Researcher: The target is a YCII-related domain-containing protein from Chryseolinea, and the chain shown may be only one domain of it. Target sequence: MDKKYFVMKLIPPRADFALTMSDAERNVMLQHIEYWKPSLENGKLLVYGPVLDPKGVWGLAIVCVESEDEARALMSKDPALTINTYEMYPMRASVKQ
The starting binder is a nanobody, a single antibody domain that usually grips with three loops, CDR1 to CDR3. Starting sequence: QVQLQESGGGLVQAGGSLRLSCAASGSTDSFFLMGWYRQAPGKQRELLASILINGATYYADSVKDRFTISRDNAKNTVYLQINSLKPEDTAVYYCNSQPYYSSDGQYDYWGQGTQVTVSS

This is the structural model for those sequences.
């Protein structure tokens, strides 16, 4: 089975989102963090976290999966989508063995 | 367990200044996002300023020219310099921590608060 890599960018509703979250927004982002934990444990999620971009924090996830359909299924079930949007792109990756 | 302790409040004349401190102990994850809030009697708690681990800051419009948030990672301490104080700044000031990751299921930590009273 060939491994396929996808980069996912989680785009907040505003540039200062991380600095100004309401209680409801914080709860959604907690659910988002919990959602990705199993994929980190099973190896489908290679790395994820906030990117400390000076123009505004945004979220990064890189997944290693069997198909684009699998990547989209992982992305589409993320609770963060109630207040954020995703961009997803295929990528080539060199990873440590 | 994260613990936050505010200090530096007190009684001050209008136009004066105070420096509030928030010492944090516990998990290093507690230093990801730190914030200062205040609450006057009968009002809702309001966000005044916040600071991320990389130094990025936010200020509420009502205070942005008078208040400065900073952090000292070596001391695990966040500061709020509050200048040109007005009687309407009278409130209890609270420190808040929101870790990126929580091993104990807690993701929102508050200090006990420090009273600031501004007399005319």
């Amino acid at each position: 089975m060939d491994k396929k890599y996808f980069v996912m960018k989680l785009i907040p509703p505003r540039a200062d989102f991380a600095l100004t979250m309401s209680d409801a927004e914080r709860n959604v982002m907690l659910q988002h963090i919990e959602y990705w934990k199993p994929s980190l444990e099973n190896g489908k999620l290679l790395v994820y976290g906030p990117v400390l971009d000076p123009k505004g924090v945004w979220g990064l996830a890189i997944v290693c999966v069997e198909s684009e359909d699998e990547a989209r299924a992982l992305m589409s079930k993320d609770p963060a989508l109630t207040i954020n949007t995703y961009e997803m792109y295929p990528m080539r990756a060199s990873v440590k063995q | 367990q994260v613990q936050l302790q505010e200090s530096g409040g007190g009684l001050v004349q209008a136009g004066g200044s105070l420096r509030l401190s928030c010492a944090a102990s516990g998990s290093t994850d507690s230093f990801f996002l730190m914030g200062w809030y205040r609450q006057a009697p009968g009002k809702q708690r309001e966000l005044l300023a916040s600071i991320l681990i990389n130094g990025a800051t936010y200020y509420a419009d009502s205070v942005k020219d008078r208040f400065t948030i900073s952090r000292d990672n070596a001391k695990n301490t966040v500061y709020l310099q509050i200048n040109s104080l007005k009687p309407e700044d009278t409130a209890v000031y609270y420190c808040n921590s929101q870790p990126y990751y929580s091993s104990d299921g807690q993701y929102d930590y508050w200090g006990q608060g420090t009273q600031v009273t501004v007399s005319s």
Where does it sit?

Modeller: On a mostly greasy helical face of the target, with Leu19, Leu30 and Ile33, plus a neighbouring patch of Tyr48, Gly49, Pro50 and Leu52. Charges dot the site: Arg26 and Lys37 are positive, Asp16, Asp23 and Glu34 negative. Nothing here rests on a binding measurement; structures and outcomes alike are computed.

Researcher: Trial 1 makes two CDR2 swaps, I51V and I53K. Up, down, or flat?

Modeller: Down, by prediction, so the starting design stays the best design so far. Binder Ile53 rests on target Leu52, while Ile51 only grazes target Leu19. With both swapped, the model finds no dependable placement. Lysine's charge probably suits greasy Leu52 poorly, but the pair can't be separated.

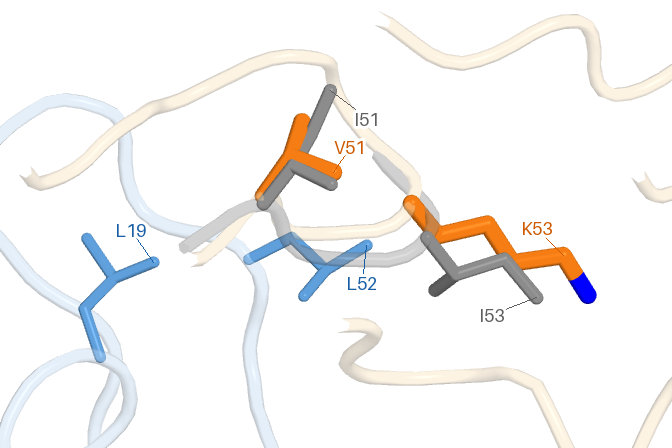
Close-up of I51V and I53K, with the old side chains in gray, the new ones in orange and target residues Leu19 and Leu52 in blue. Dashes in these pictures mark polar contacts in a single prediction; only those that persist from model to model count as bonds in the text.

Researcher: Trial 2 stays in CDR2 with S50I and I51L. Beneficial, detrimental, or neutral?

Modeller: Detrimental, and predicted to be severely so; the pair is dropped. The side chain of binder Ser50 hydrogen-bonds to the backbone of target Leu19 and also touches that residue. Isoleucine can't make that bond and is bulkier, either of which may hurt. The new pose is too uncertain to say more.

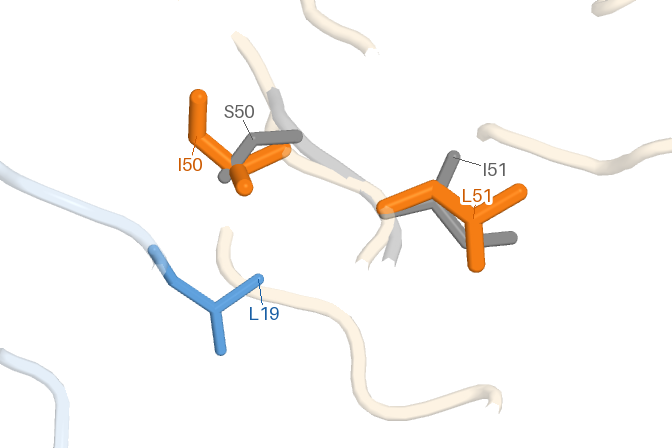
Close-up of S50I and I51L, laid onto the earlier design's pose, beside target Leu19.

Researcher: Trial 3 pairs F32M in CDR1 with Y58L in CDR2. Stronger or weaker than the best design so far?

Modeller: Neither; it is predicted to be about on par, and isn't carried forward. Met32 keeps Phe32's contact with target Pro50 but loses Leu52. Leu58 keeps Tyr58's contact with target Leu19 but loses Thr20. Hydrogen bonds from binder Tyr37 to Arg26 and from Ser50 to Leu19's backbone also vanish. Binder Leu52 gains target Ala18 and Val57, and Asn54 bonds to Asp53's backbone, which may make up the difference.

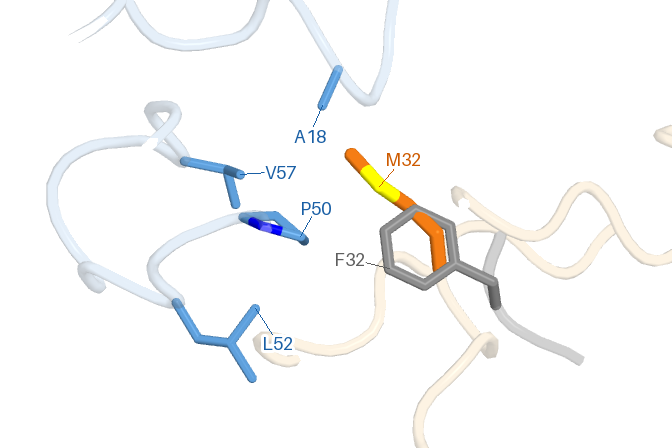
Close-up of F32M near target residues Ala18, Pro50, Leu52 and Val57.

Researcher: Trial 4 tries F32L with Y58H. What does that do to the interaction?

Modeller: Nothing notable; the interaction is expected to hold, and the best design so far is unchanged. Leu32 still touches target Pro50, though no longer Leu52. His58 keeps both of Tyr58's partners, Leu19 and Thr20. Tyr37's bond to Arg26 is lost. Leucine is still greasy and histidine still aromatic, which may be why so much contact survives.

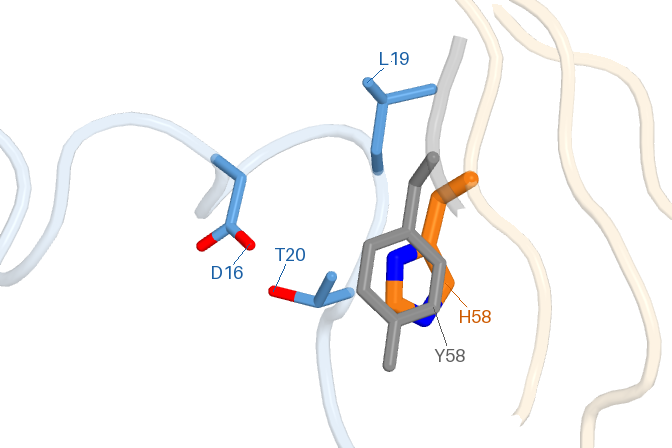
Close-up of Y58H near target residues Asp16, Leu19 and Thr20.

Researcher: Trial 5 is a single CDR2 swap, L52R. Weaker or stronger?

Modeller: Weaker, by a wide predicted margin, so it is rejected. Binder Leu52 packs against target Leu19, one greasy side chain on another. Arginine is longer and charged, probably a poor match there, and the model can't place the variant with confidence.

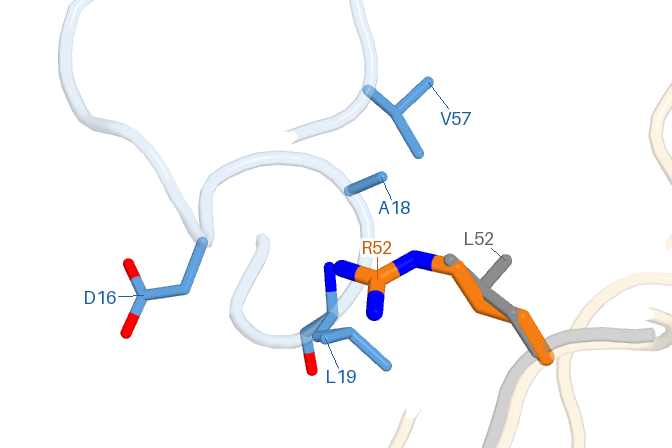
Close-up of L52R, laid onto the earlier design's pose, near target residues Asp16, Ala18, Leu19 and Val57.

Researcher: Trial 6 puts tryptophan in two loops: F32W in CDR1 and Y100W in CDR3. Binding up, down, or flat?

Modeller: Up, by prediction, and both swaps are carried forward. Trp32 keeps Phe32's contacts with target Pro50 and Leu52. Trp100 keeps Tyr100's Gly49 and Pro50 and adds Tyr48. Tyr107 gains hydrogen bonds to Arg26, through its backbone, and to Glu34, while Tyr37's bond and Asp108's salt bridge to Arg26 disappear. The larger aromatic surface may help, but this trial can't say which tryptophan matters.

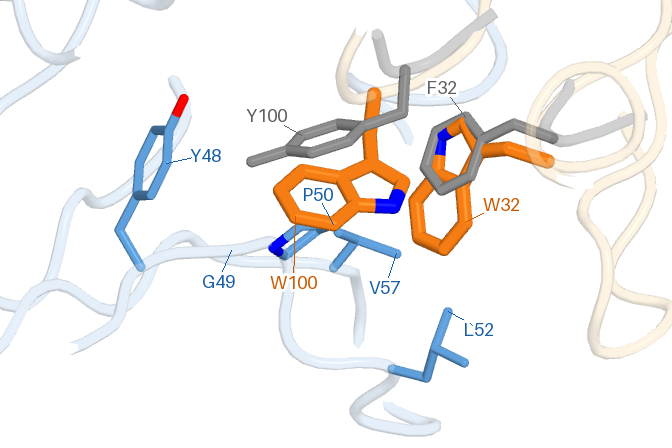
Close-up of F32W and Y100W near target residues Tyr48, Gly49, Pro50, Leu52 and Val57.

Researcher: Trial 7 adds two arginines, Y58R in CDR2 and Y107R in CDR3. Which label fits?

Modeller: Neutral, as modelled; the double tryptophan design remains the best design so far. Arg58 keeps target Leu19 but loses Thr20. Arg107 keeps the backbone bond to Arg26 and gains Asn27, but gives up Leu30, Ile33, Glu34 and Lys37 and sits near Arg26's like charge. Asp108 regains its salt bridge with Arg26, which may offset some of that.

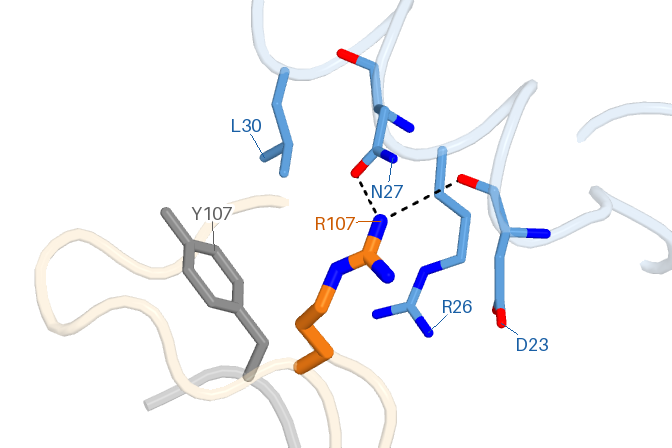
Close-up of Y107R, with the old binder laid onto the new pose, near target residues Asp23, Arg26, Asn27 and Leu30.

Researcher: Trial 8 combines L52P in CDR2 with P99F in CDR3. Stronger or weaker?

Modeller: Much weaker, the predictions say, and it goes no further. Binder Leu52 again starts out packed on target Leu19, while Pro99 merely brushes Arg26. No trustworthy pose emerges for the pair. Proline is smaller and stiffer than leucine, a likely problem, though P99F could contribute.

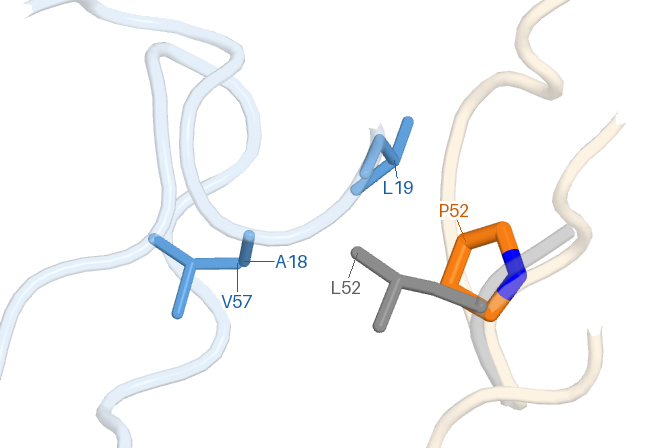
Close-up of L52P near target residues Ala18, Leu19 and Val57.

Researcher: Trial 9 places two acids in CDR3, Q98D and Y107E. What happens to the interaction?

Modeller: Nothing notable is predicted, and the best design so far stands. Gln98 hydrogen-bonds to target Arg26; Asp98 forms a salt bridge with it instead. Glu107 only grazes Leu30, losing Tyr107's other contacts. The whole pose shifts, with Trp100 leaving Tyr48 and Gly49 for Phe17. The new charge pair may compensate for the losses.

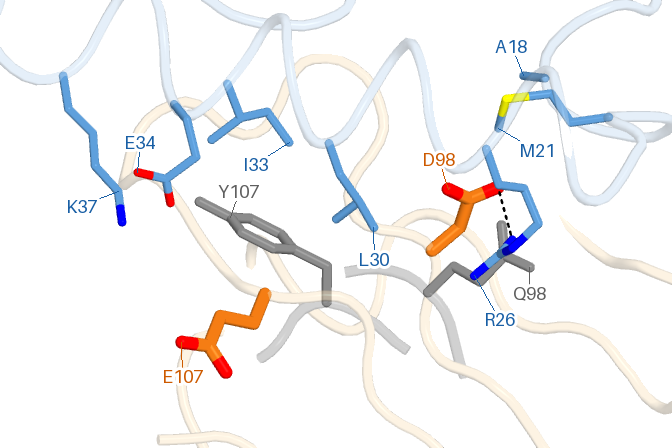
Close-up of Q98D and Y107E near target residues Ala18, Met21, Arg26, Leu30, Ile33, Glu34 and Lys37.

Researcher: Trial 10 makes neighbouring CDR2 swaps, T57G and Y58W. Weaker or stronger?

Modeller: Neither, as far as the model can tell, so nothing is adopted. Residue 57 just skims target Leu19 as threonine or glycine, and Trp58 keeps Tyr58's contacts with Leu19 and Thr20. With contacts this similar, a level result is unsurprising.

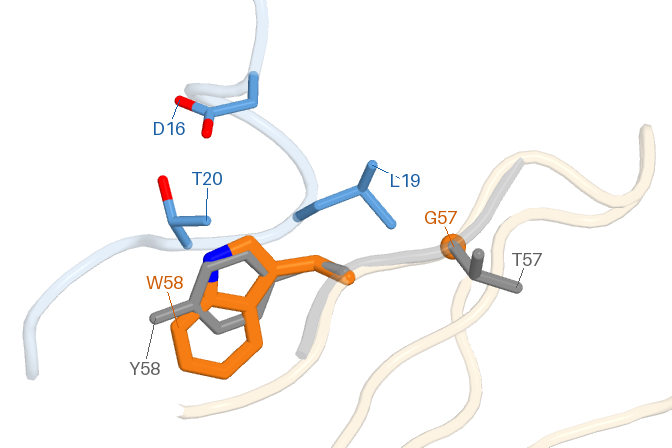
Close-up of T57G and Y58W near target residues Asp16, Leu19 and Thr20.

Researcher: Trial 11 takes L33E in CDR1 together with N54L in CDR2. Up, down, or flat?

Modeller: Down, and steeply, in the predictions; the pair is discarded. Binder Leu33 packs on target Leu19, and Asn54 on target Leu52. The variant has no reliable pose. Glutamate's charge against greasy Leu19 is a plausible culprit, but the trial doesn't isolate it.

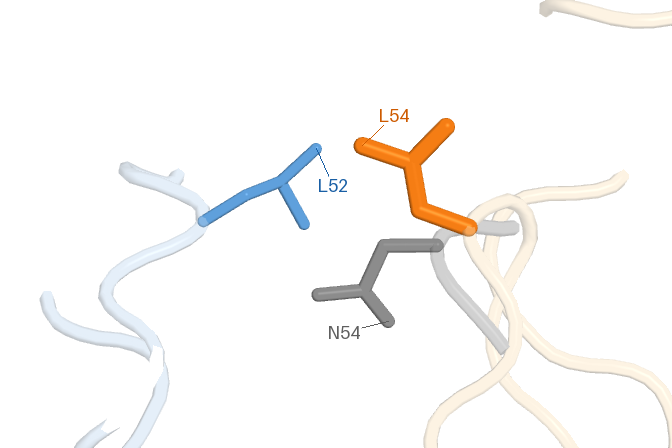
Close-up of N54L, laid onto the earlier design's pose, beside target Leu52.

Researcher: Trial 12 tests Y107I alone in CDR3. Beneficial, detrimental, or neutral?

Modeller: Neutral, by prediction, and not carried forward. Ile107 keeps only target Leu30, losing Tyr107's contacts with Arg26, Ile33, Glu34 and Lys37. In exchange, Tyr37's hydrogen bond and Asp108's salt bridge to Arg26 return, perhaps enough to balance the account.

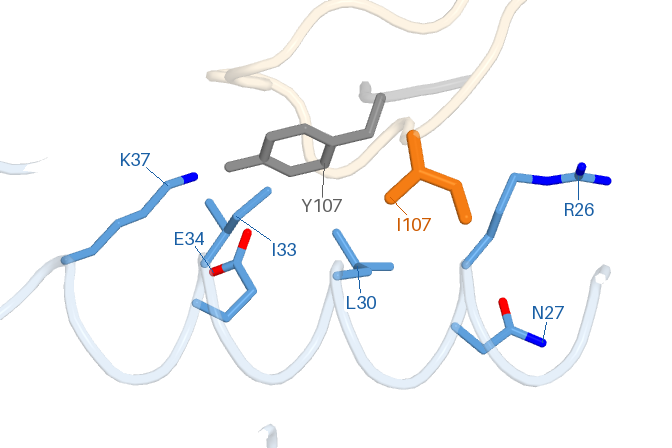
Close-up of Y107I near target residues Arg26, Asn27, Leu30, Ile33, Glu34 and Lys37.

Researcher: Trial 13 tries T57R in CDR2 and returns CDR3 to tyrosine with W100Y. How does it compare with the best design so far?

Modeller: About on par, by prediction, so Trp100 stays. Tyr100 keeps target Pro50 but loses Tyr48 and Gly49, and Arg57 skims Leu19 much as threonine does. Asp108 regains its salt bridge with Arg26, while Tyr107's backbone bond there goes. That may even things out, and it leaves Trp100's share of the earlier gain in doubt.

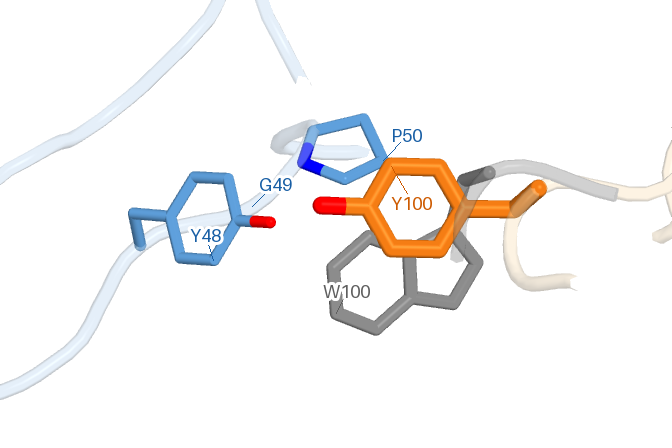
Close-up of W100Y near target residues Tyr48, Gly49 and Pro50.

Researcher: Trial 14 is N54Y in CDR2. Does it tighten or loosen the interaction?

Modeller: Neither; the interaction is predicted to hold, and Asn54 is kept. Tyr54 still packs on target Leu52. Elsewhere, Asp108 and Trp110 gain contact with Arg26, while Tyr107 loses its bonds to Arg26 and Glu34 and Tyr101 leaves Lys37. The preserved Leu52 contact fits the level result.

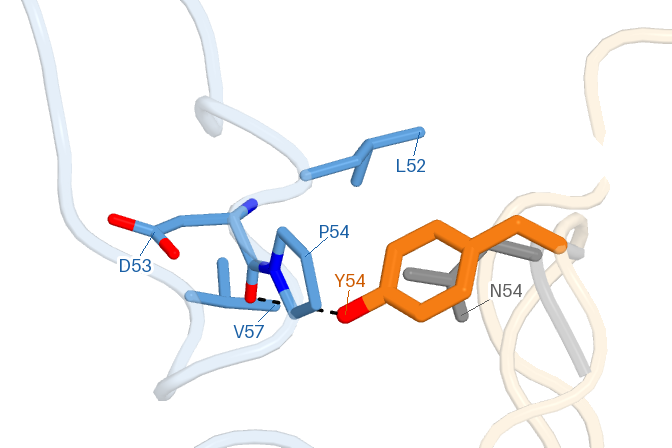
Close-up of N54Y near target residues Leu52, Asp53, Pro54 and Val57.

Researcher: Trial 15 pairs L52F with Y58D, both in CDR2. Weaker or stronger?

Modeller: Weaker, and predicted to be far so; both swaps are dropped. Binder Leu52 and Tyr58 both pack on target Leu19, and Tyr58 also meets Thr20. No convincing pose replaces this. Phenylalanine is greasy but bulkier than leucine, and aspartate trades an aromatic ring for a charge. Either could be to blame.

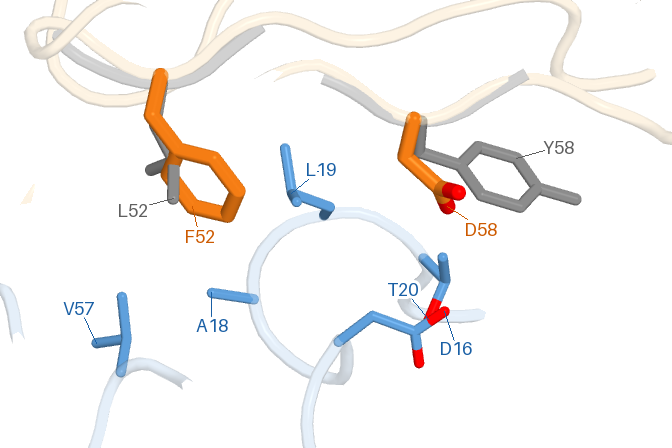
Close-up of L52F and Y58D, laid onto the earlier design's pose, near target residues Asp16, Ala18, Leu19, Thr20 and Val57.

Researcher: Trial 16 combines T57M in CDR2 with Q98Y in CDR3. Up, down, or flat?

Modeller: Up, according to the predictions, and both swaps join the best design so far. Met57 grazes target Leu19 just as Thr57 does. Tyr98 replaces Gln98's contacts with Arg26 by packing on Met21 and Arg26, and its side chain hydrogen-bonds to the backbones of Arg26 and Leu30. Asn96 and Asp108 also engage Arg26, though Tyr107 loses its bonds to Arg26 and Glu34. Tyrosine's mix of ring and polar group probably suits this spot.

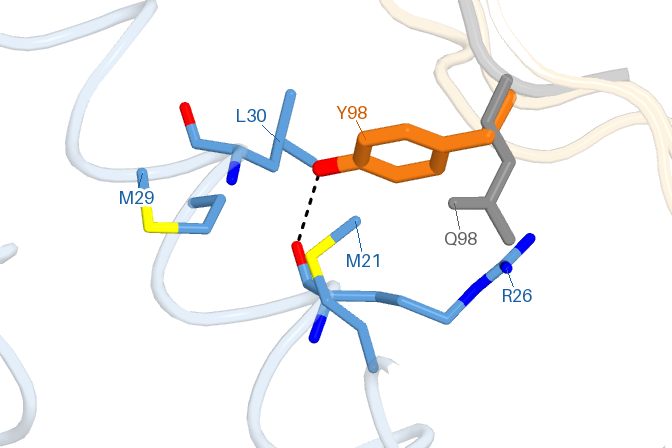
Close-up of Q98Y near target residues Met21, Arg26, Met29 and Leu30.

Researcher: Trial 17 is Y58K alone in CDR2. Which label?

Modeller: Beneficial, by prediction, and carried forward. Lys58 keeps Tyr58's contacts with target Leu19 and Thr20 and adds a salt bridge with Asp16. Some contacts elsewhere go, including Leu33 with Leu19 and Asn54 with target Leu52. The new pairing of opposite charges is the likeliest reason for the gain.

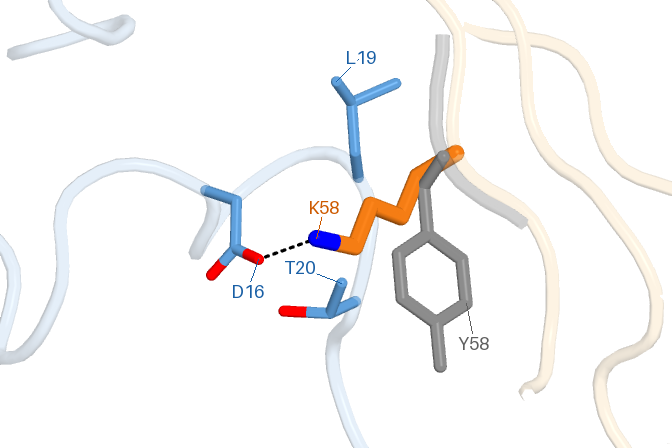
Close-up of Y58K near target residues Asp16, Leu19 and Thr20.

Researcher: Trial 18 makes two CDR3 swaps, N96F and Y98L. Stronger or weaker than the best design so far?

Modeller: Far weaker, as computed, so neither is kept. Asn96's hydrogen bond to target Arg26 goes, and Phe96 finds no lasting partner. Leu98 merely skims Arg26, without Tyr98's packing or backbone bonds. Leucine can't hydrogen-bond through its side chain, which probably matters, but the two swaps share the result.

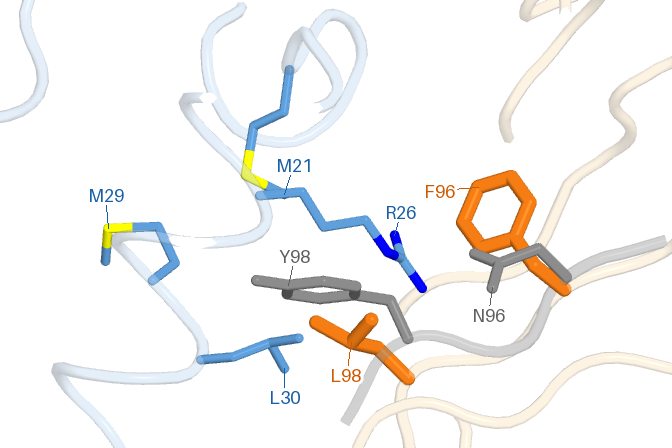
Close-up of N96F and Y98L near target residues Met21, Arg26, Met29 and Leu30.

Researcher: Trial 19 reverses one earlier CDR2 swap, with M57T. What does it do to the interaction?

Modeller: Nothing notable, by prediction, so Met57 stays. Either side chain only brushes target Leu19. This hints that Q98Y, rather than T57M, accounts for most of the gain they share.

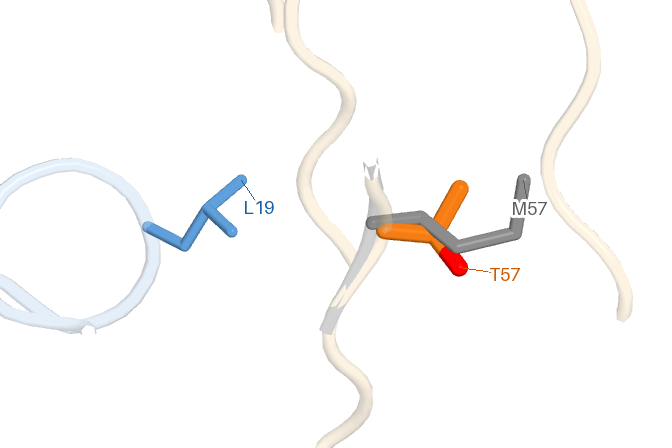
Close-up of M57T beside target Leu19.

Researcher: So which design finishes as the best?

Modeller: The one from trial 17, carrying F32W, T57M, Y58K, Q98Y and Y100W. It is predicted to bind far better than the start. Final sequence: QVQLQESGGGLVQAGGSLRLSCAASGSTDSFWLMGWYRQAPGKQRELLASILINGAMKYADSVKDRFTISRDNAKNTVYLQINSLKPEDTAVYYCNSYPWYSSDGQYDYWGQGTQVTVSS

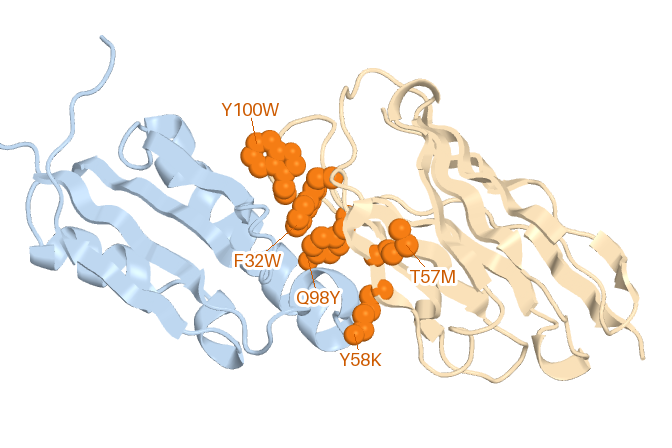
The whole final complex, with the target in pale blue, the binder in pale orange and the side chains that differ from the start as orange spheres.

Researcher: What does this target want from a binder?

Modeller: The predictions favor a compact greasy core in CDR2. Keep leucine at binder position 52, against target Leu19: arginine alone fails badly, and so do proline and phenylalanine, each alongside another swap. Keep Ser50, and keep charge away from position 33, though the evidence for both comes from paired swaps.

At position 58, lysine is the favored choice, reaching target Asp16 while still touching Leu19. Leucine, histidine, tryptophan and arginine come out level in their trials, and aspartate appears only in a failed pair.

In CDR3, favor tyrosine at 98, where it packs on Met21 and Arg26 and bonds to the target's backbone. Aspartate there looks level and leucine risky, each tested with a partner. Asn96 and Asp108 also engage Arg26, so polar or acidic groups suit that charge.

Near Pro50, large aromatics at 32 and 100 are favored as a pair, though tyrosine at 100 does about as well. Positions 57 and 107 tolerate varied side chains, so they are weaker places to look for gains.